# Substitutions in a helical minibinder against a pentapeptide repeat protein

A tyrosine leading into a glycine-rich loop marks this site on a pentapeptide repeat-containing protein from Candidatus Saccharibacteria.

Target sequence: MRATNKITAAIRANDLPTYQRERYPAIQEGEFVRFTDEDLHGVDFDQFVMGFFVFQNCNLDDAKHIYGQPIYFTNSSVRNVDFRGVKAIIEAEDCDFRGMKYDEETQFVYGSGKLATRSRFINCKLDDETRDFLRQQGAEIN

Starting binder, 66 residues: DRLEDIKEYLAEVIYYYKKASYYFKALIEAIDEGDIDDTKAAGDHLAAALVLLKKSIKNLVNYIKQ

Predicted starting complex, target first:
């Protein structure tokens, strides 16, 4: 069983105490929790504080309430993800974000100047409309 | 045990408290320097950190009430 299987199961069961218990060592040590080859499609992260997460080769299609400063994605499917009302710093490479939902409250870039932080979508699949939105915000697209 | 569980929730609260505290200090410093760009950036970072701090406190309090 992979280290993240219990965390994934807790998320899908909306079991906050188990989620917190299984995640605690990462919080205490400042370590990343690496989800590899996990299926988290359709998950609503609303009750879960997310941090120190890396999603590698995962399925997060149709997920919502992904908050992060930052949340990392590599080689993952994140189609139809719902970022409406969400402020997040996303660091993504080789991912599929087509069908992304967003609104005027969605924020992927924090400020300007020395302290500015911007989301990065490197070699990602994005709808043309989404690319325009991200570009207008100042996110990095390559 | 219940006390160990409380420590687990509290660790997350402390983490986001430190993050918010850092950007609060950065915000004050940017305002004092008259740096409009960094004032907005620090404020955005602070607001995002406060959302997570609030959620972590709510989770701790709800667990204690059980």
């Amino acid at each position: 069983m992979r280290a993240t299987n219990k965390i994934t199961a807790a998320i899908r069961a909306n079991d906050l105490p188990t989620y917190q218990r299984e995640r605690y060592p990462a919080i205490q040590e400042g370590e990343f929790v690496r989800f590899t080859d996990e299926d988290l499609h359709g998950v609503d992260f609303d009750q879960f504080v997310m941090g120190f997460f890396v999603f590698q080769n995962c399925n997060l299609d149709d997920a919502k309430h992904i908050y992060g400063q930052p949340i990392y994605f590599t080689n993952s499917s994140v189609r139809n993800v719902d970022f409406r009302g969400v402020k997040a710093i996303i660091e993504a490479e080789d991912c599929d974000f087509r069908g992304m939902k967003y609104d005027e409250e969605t924020q992927f870039v924090y400020g300007s100047g020395k302290l500015a932080t911007r989301s990065r979508f490197i070699n990602c699949k994005l709808d043309d409309e989404t690319r325009d939105f991200l570009r207008q915000q100042g996110a990095e697209i390559n | 045990d219940r006390l160990e569980d409380i420590k687990e929730y509290l660790a997350e609260v402390i983490y986001y408290y430190k993050k918010a505290s850092y950007y609060f200090k950065a915000l004050i410093e940017a305002i004092d320097e008259g740096d409009i760009d960094d004032t907005k950036a620090a404020g955005d970072h602070l607001a995002a950190a406060l959302v997570l701090l609030k959620k972590s406190i709510k989770n701790l309090v709800n667990y204690i009430k059980q």

Every structure here was predicted and every binding outcome inferred from those predictions, with nothing measured. Each variant was compared with the parent sequence, meaning the best design at that point.

## 1. A11L+L52W

A11L+L52W underperformed in silico. Binder A11 had rested against target Y24, and binder L52 against target Y67. The variant could not be placed reliably, so crowding was plausible but could not be traced to either substitution.

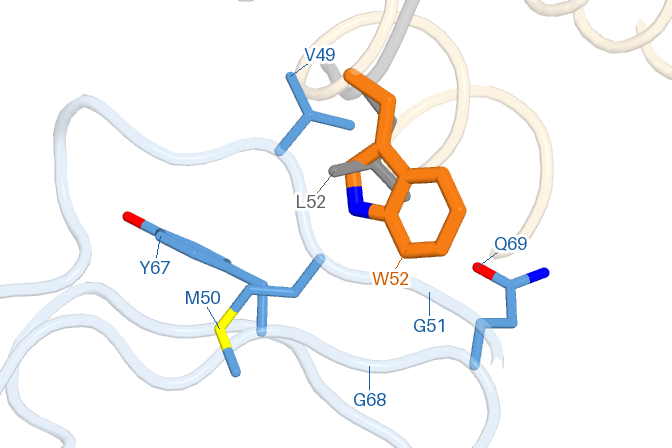
L52W near target V49, Y67 and Q69, with the old side chain gray, the new one orange and target residues blue. The close-ups each come from a single predicted structure, whose polar contacts are dashed; the text follows the consensus of the predictions, so the two can differ.

## 2. E33W

E33W was predicted to be neutral and was not kept. Neither side chain engaged the target steadily, which may explain the tolerance, although binder D38 lost its hydrogen bond to the target's L115 backbone.

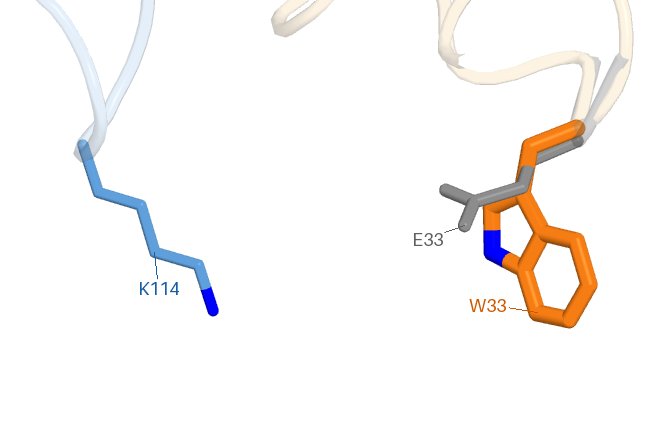
E33W shown with target K114.

## 3. A41Y

A41Y was less likely to bind, by the model. The alanine had nestled against target G111 and L115, and the variant gave no dependable complex. A tyrosine ring probably needed more room than this loop allowed.

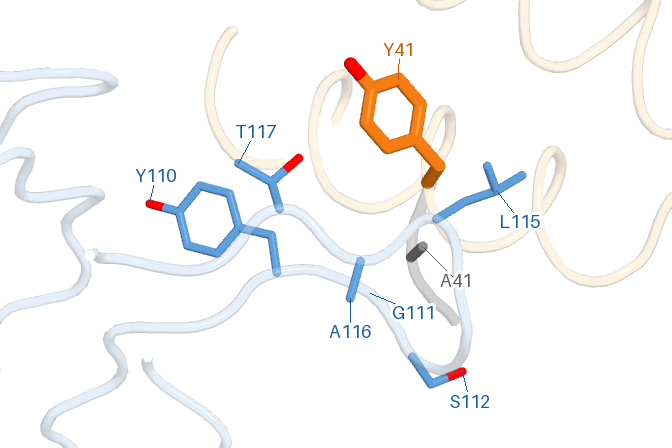
A41Y beside target Y110, G111 and L115.

## 4. D37T

D37T was predicted to be deleterious. The aspartate had touched and hydrogen-bonded to target S112. With threonine, the binder's placement became uncertain, leaving no new contacts to explain the result.

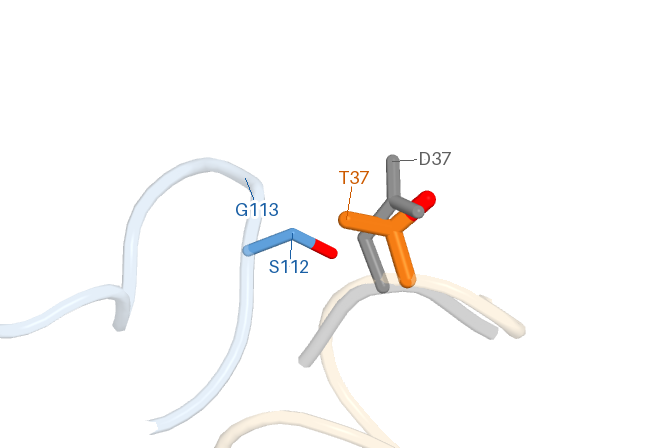
D37T next to target S112 and G113.

## 5. D38Q+H45T

D38Q+H45T underperformed severely in silico. Binder D38 had hydrogen-bonded to the backbone of target K114 and L115, and binder H45 to target T117 and the L115 backbone. No reliable pose emerged. Both substitutions altered side-chain reach, perhaps disrupting this polar network.

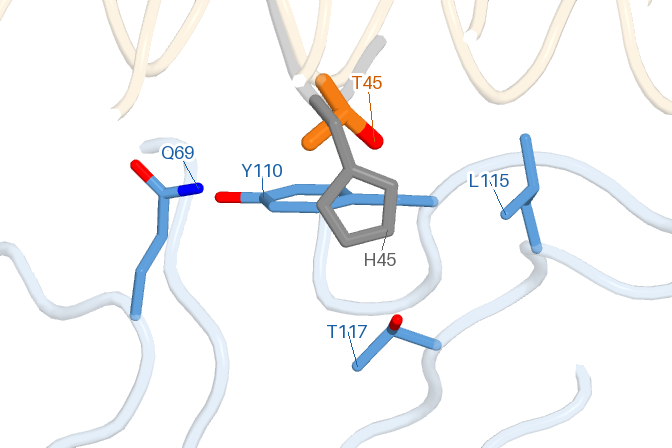
H45T, laid onto the earlier design's pose, near target Y110, L115 and T117.

## 6. A26L+A49D

A26L+A49D outperformed in silico and became the parent sequence. Both alanines had only grazed the target. Binder L26 now lay against target L115, and binder D49 hydrogen-bonded to target Q69. Each longer side chain apparently bridged a gap with matching chemistry, though their contributions were not separated.

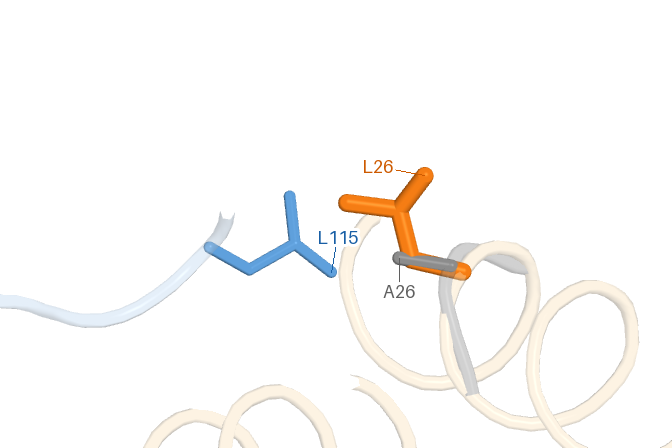
A26L shown with target L115.

## 7. H45R

By the model, H45R made binding less likely. Arginine still contacted target Y110 and hydrogen-bonded to T117, but lacked histidine's bond to the L115 backbone. Binder L26 also lost its contact and D38 its backbone hydrogen bonds, suggesting that the longer side chain unsettled the fit along the loop.

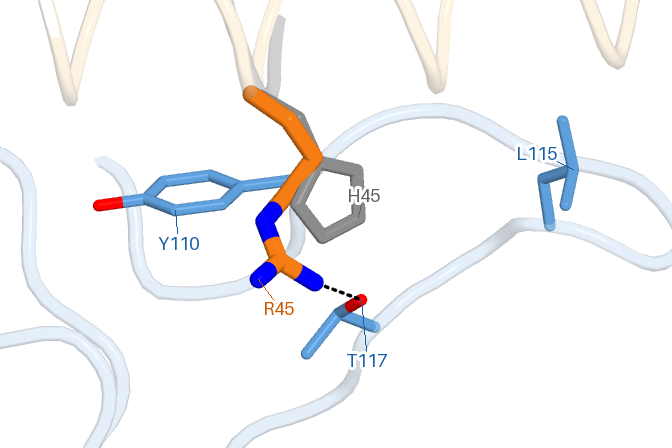
H45R among target Y110, L115 and T117.

## 8. E8M

E8M performed about like the parent sequence in silico and was set aside. Methionine leaned on target R21 and Y24 as glutamate had, so the negative charge appeared dispensable.

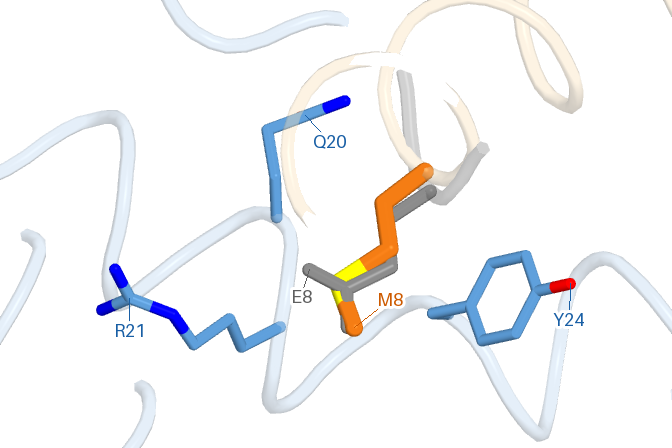
E8M beside target Q20, R21 and Y24.

## 9. L26M+D38L

L26M+D38L was predicted to be strongly deleterious. Binder M26 lost the contact with target L115. Binder L38 still touched L115, but could not replace aspartate's backbone hydrogen bonds or its salt bridge to target K114. Binder D37 also left target S112. These combined losses probably loosened the hold on the loop.

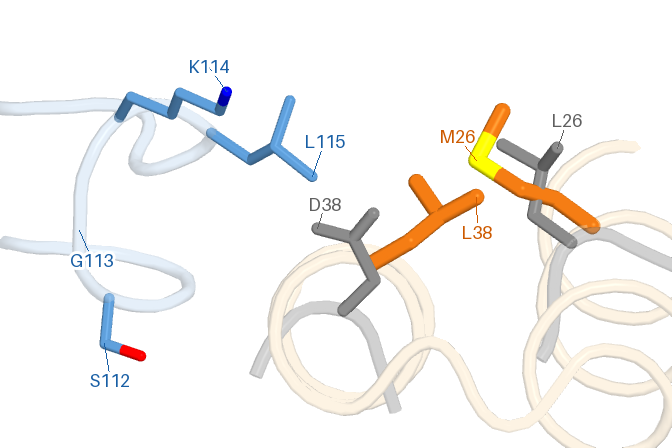
L26M+D38L near target S112, G113, K114 and L115.

## 10. D44Y

In silico, D44Y underperformed the parent sequence. Tyrosine lay against target Q107, Y110 and G111, but gave up aspartate's hydrogen bonds to Q107 and the G111 backbone. Broader packing apparently did not make up for those polar bonds.

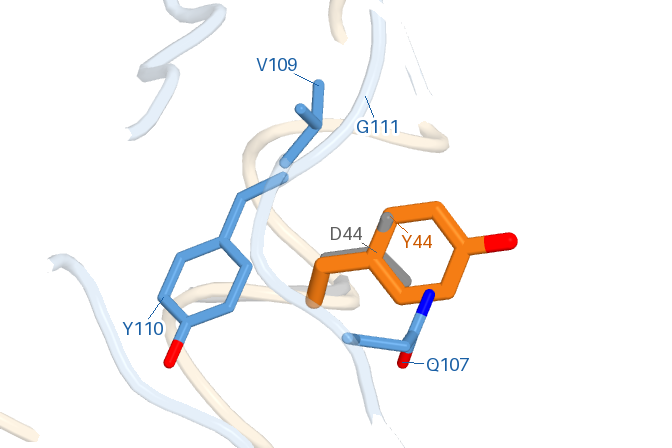
D44Y among target Q107, Y110 and G111.

## 11. E12D+H45V

The model rated E12D+H45V less likely to bind. Binder D12 kept the polar bonds to target Q20 and R23 but no longer reached I27. Binder V45 stayed against target Y110 without histidine's hydrogen bonds, while binder L26 and D38 lost loop contacts. Either shortened side chain could have contributed.

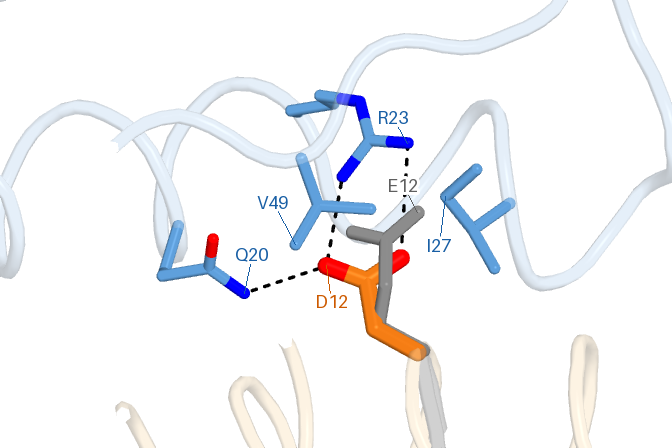
E12D near target Q20, R23, I27 and V49.

## 12. E8I

E8I was predicted to be beneficial and was carried forward. Isoleucine retained contact with target R21 and Y24 and added Q20, while binder K55 gained contacts with target D46 and Y67. Since methionine had been neutral, the branched shape probably mattered more than hydrophobicity alone.

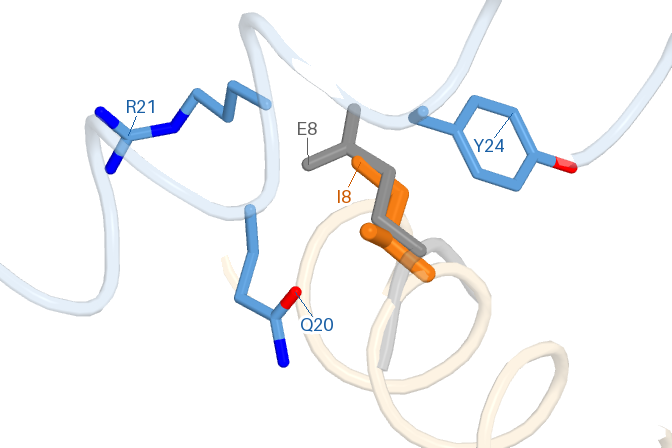
E8I beside target Q20, R21 and Y24.

## 13. N59Y

N59Y underperformed the new parent sequence in silico. Asparagine had touched target L16 and hydrogen-bonded to the Q47 backbone. Tyrosine spread over target L16, Q47, F48 and V49, bonding to the D46 backbone instead. These broader contacts did not readily explain the decline.

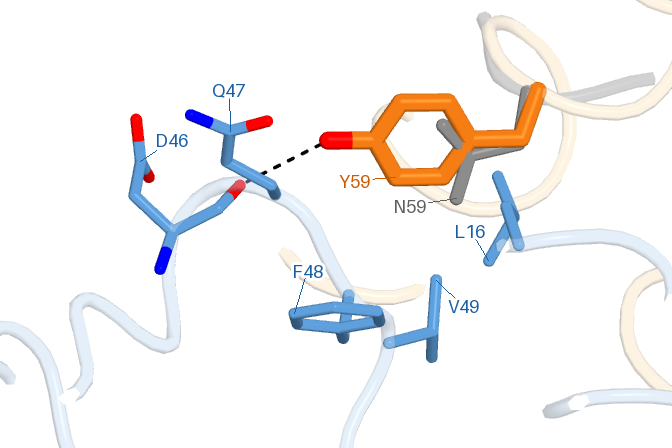
N59Y near target L16 and D46 through V49.

## 14. A11M+D37A

The prediction for A11M+D37A was neutral, and the parent sequence stood. Binder M11 remained against target Y24, and binder A37 touched target S112 without the former hydrogen bond. Unless methionine compensated, that bond was dispensable, and D37T may instead have suffered from threonine's branching, which helices tend to disfavor.

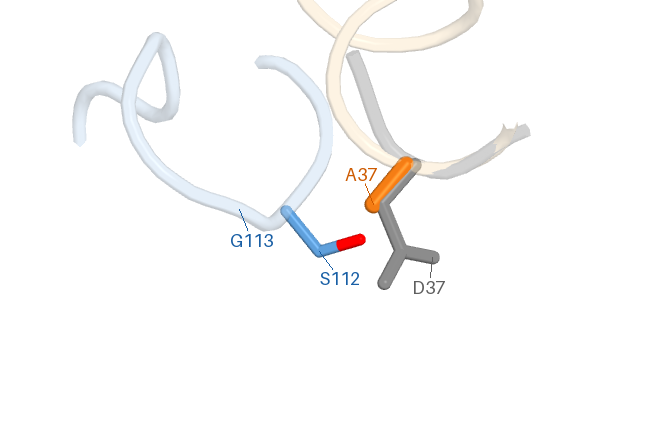
D37A next to target S112 and G113.

## 15. L26G+A48R

L26G+A48R was far less likely to bind, by the model. Glycine removed the contact with target L115. Binder R48 kept alanine's contact with target Y110, reached Y67, and hydrogen-bonded to Q69 and the K87 backbone. Lost packing, a more flexible helix or arginine's bulk may have outweighed those gains.

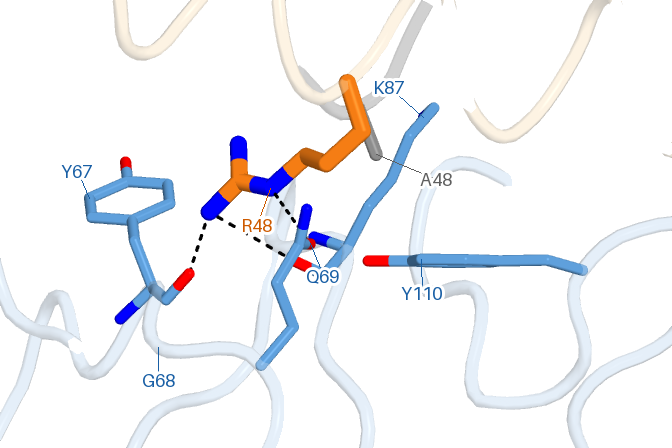
A48R among target Y67, Q69, K87 and Y110.

## 16. A42S+L52V

A42S+L52V roughly matched the parent sequence in silico and was not retained. Binder A42 had only brushed target L115, and serine made no lasting contact. Valine preserved leucine's contact with target Y67, consistent with a conservative substitution.

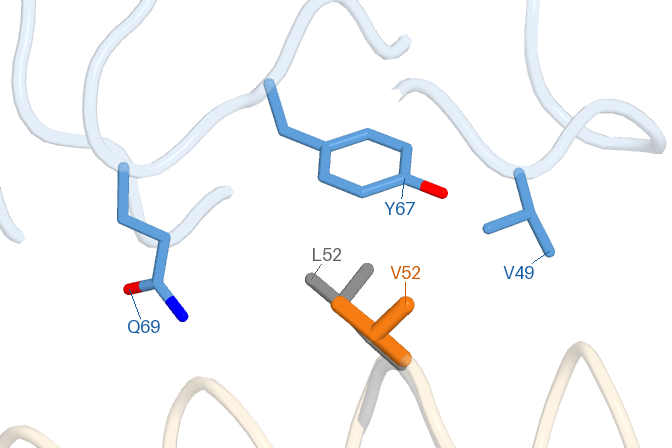
L52V near target V49, Y67 and Q69.

## 17. D5E+Y15L

D5E+Y15L outperformed the parent sequence in silico, and both substitutions were kept. Binder E5 maintained the salt bridge to target R21 and now also lay along that residue. Binder L15 added target I27 to the existing F52 contact, and binder K19 reached F52 too. Closer packing may have helped, though neither substitution was tested alone.

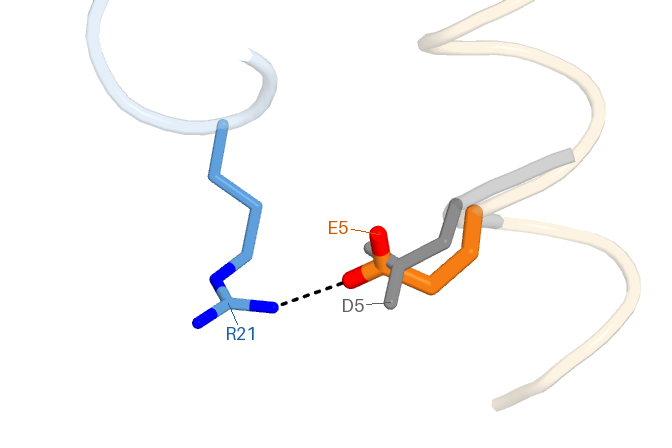
D5E shown with target R21.

## The final design and what the predictions favor

The best design carried D5E+E8I+Y15L+A26L+A49D. It far outperformed the start in silico and had a confidently predicted interface.

Final sequence: DRLEEIKIYLAEVILYYKKASYYFKLLIEAIDEGDIDDTKAAGDHLAADLVLLKKSIKNLVNYIKQ

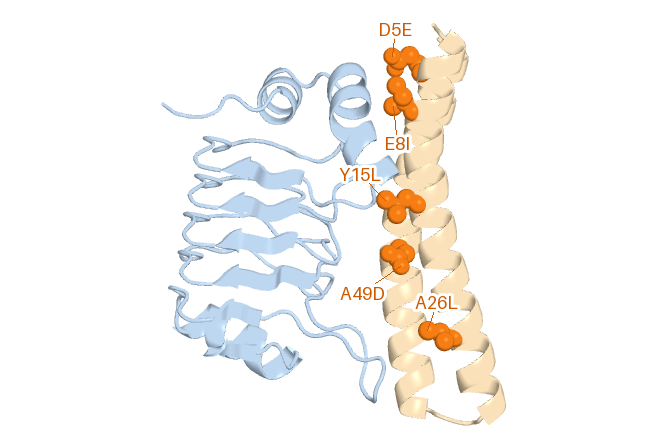
The whole final complex, with the target pale blue, the binder pale orange and side chains that differ from the start as orange spheres.

Along the target loop from Y110 to T117, the predictions favor precise polar partners on the binder's second helix: aspartate at 38 and 44 and histidine at 45, each bonding to the target backbone. Nearby, they favor a small alanine at binder 41 and, on evidence from paired substitutions, alanine at 48, leucine at 26 against target L115, and aspartate at 49 facing target Q69.

On the binder's first helix, they favor isoleucine at 8 against target Q20, R21 and Y24. Paired substitutions also support glutamates at 5 and 12 for target R21 and R23, and leucine at 15 for target I27 and F52.

The predictions argue against tyrosine at binder 41, 44 or 59, threonine at 37, and replacing H45. Every variant that altered binder D38 or removed L26 fared far worse, though always alongside another substitution. Overall, the model favors added packing that leaves the hydrogen bonds to the target backbone intact.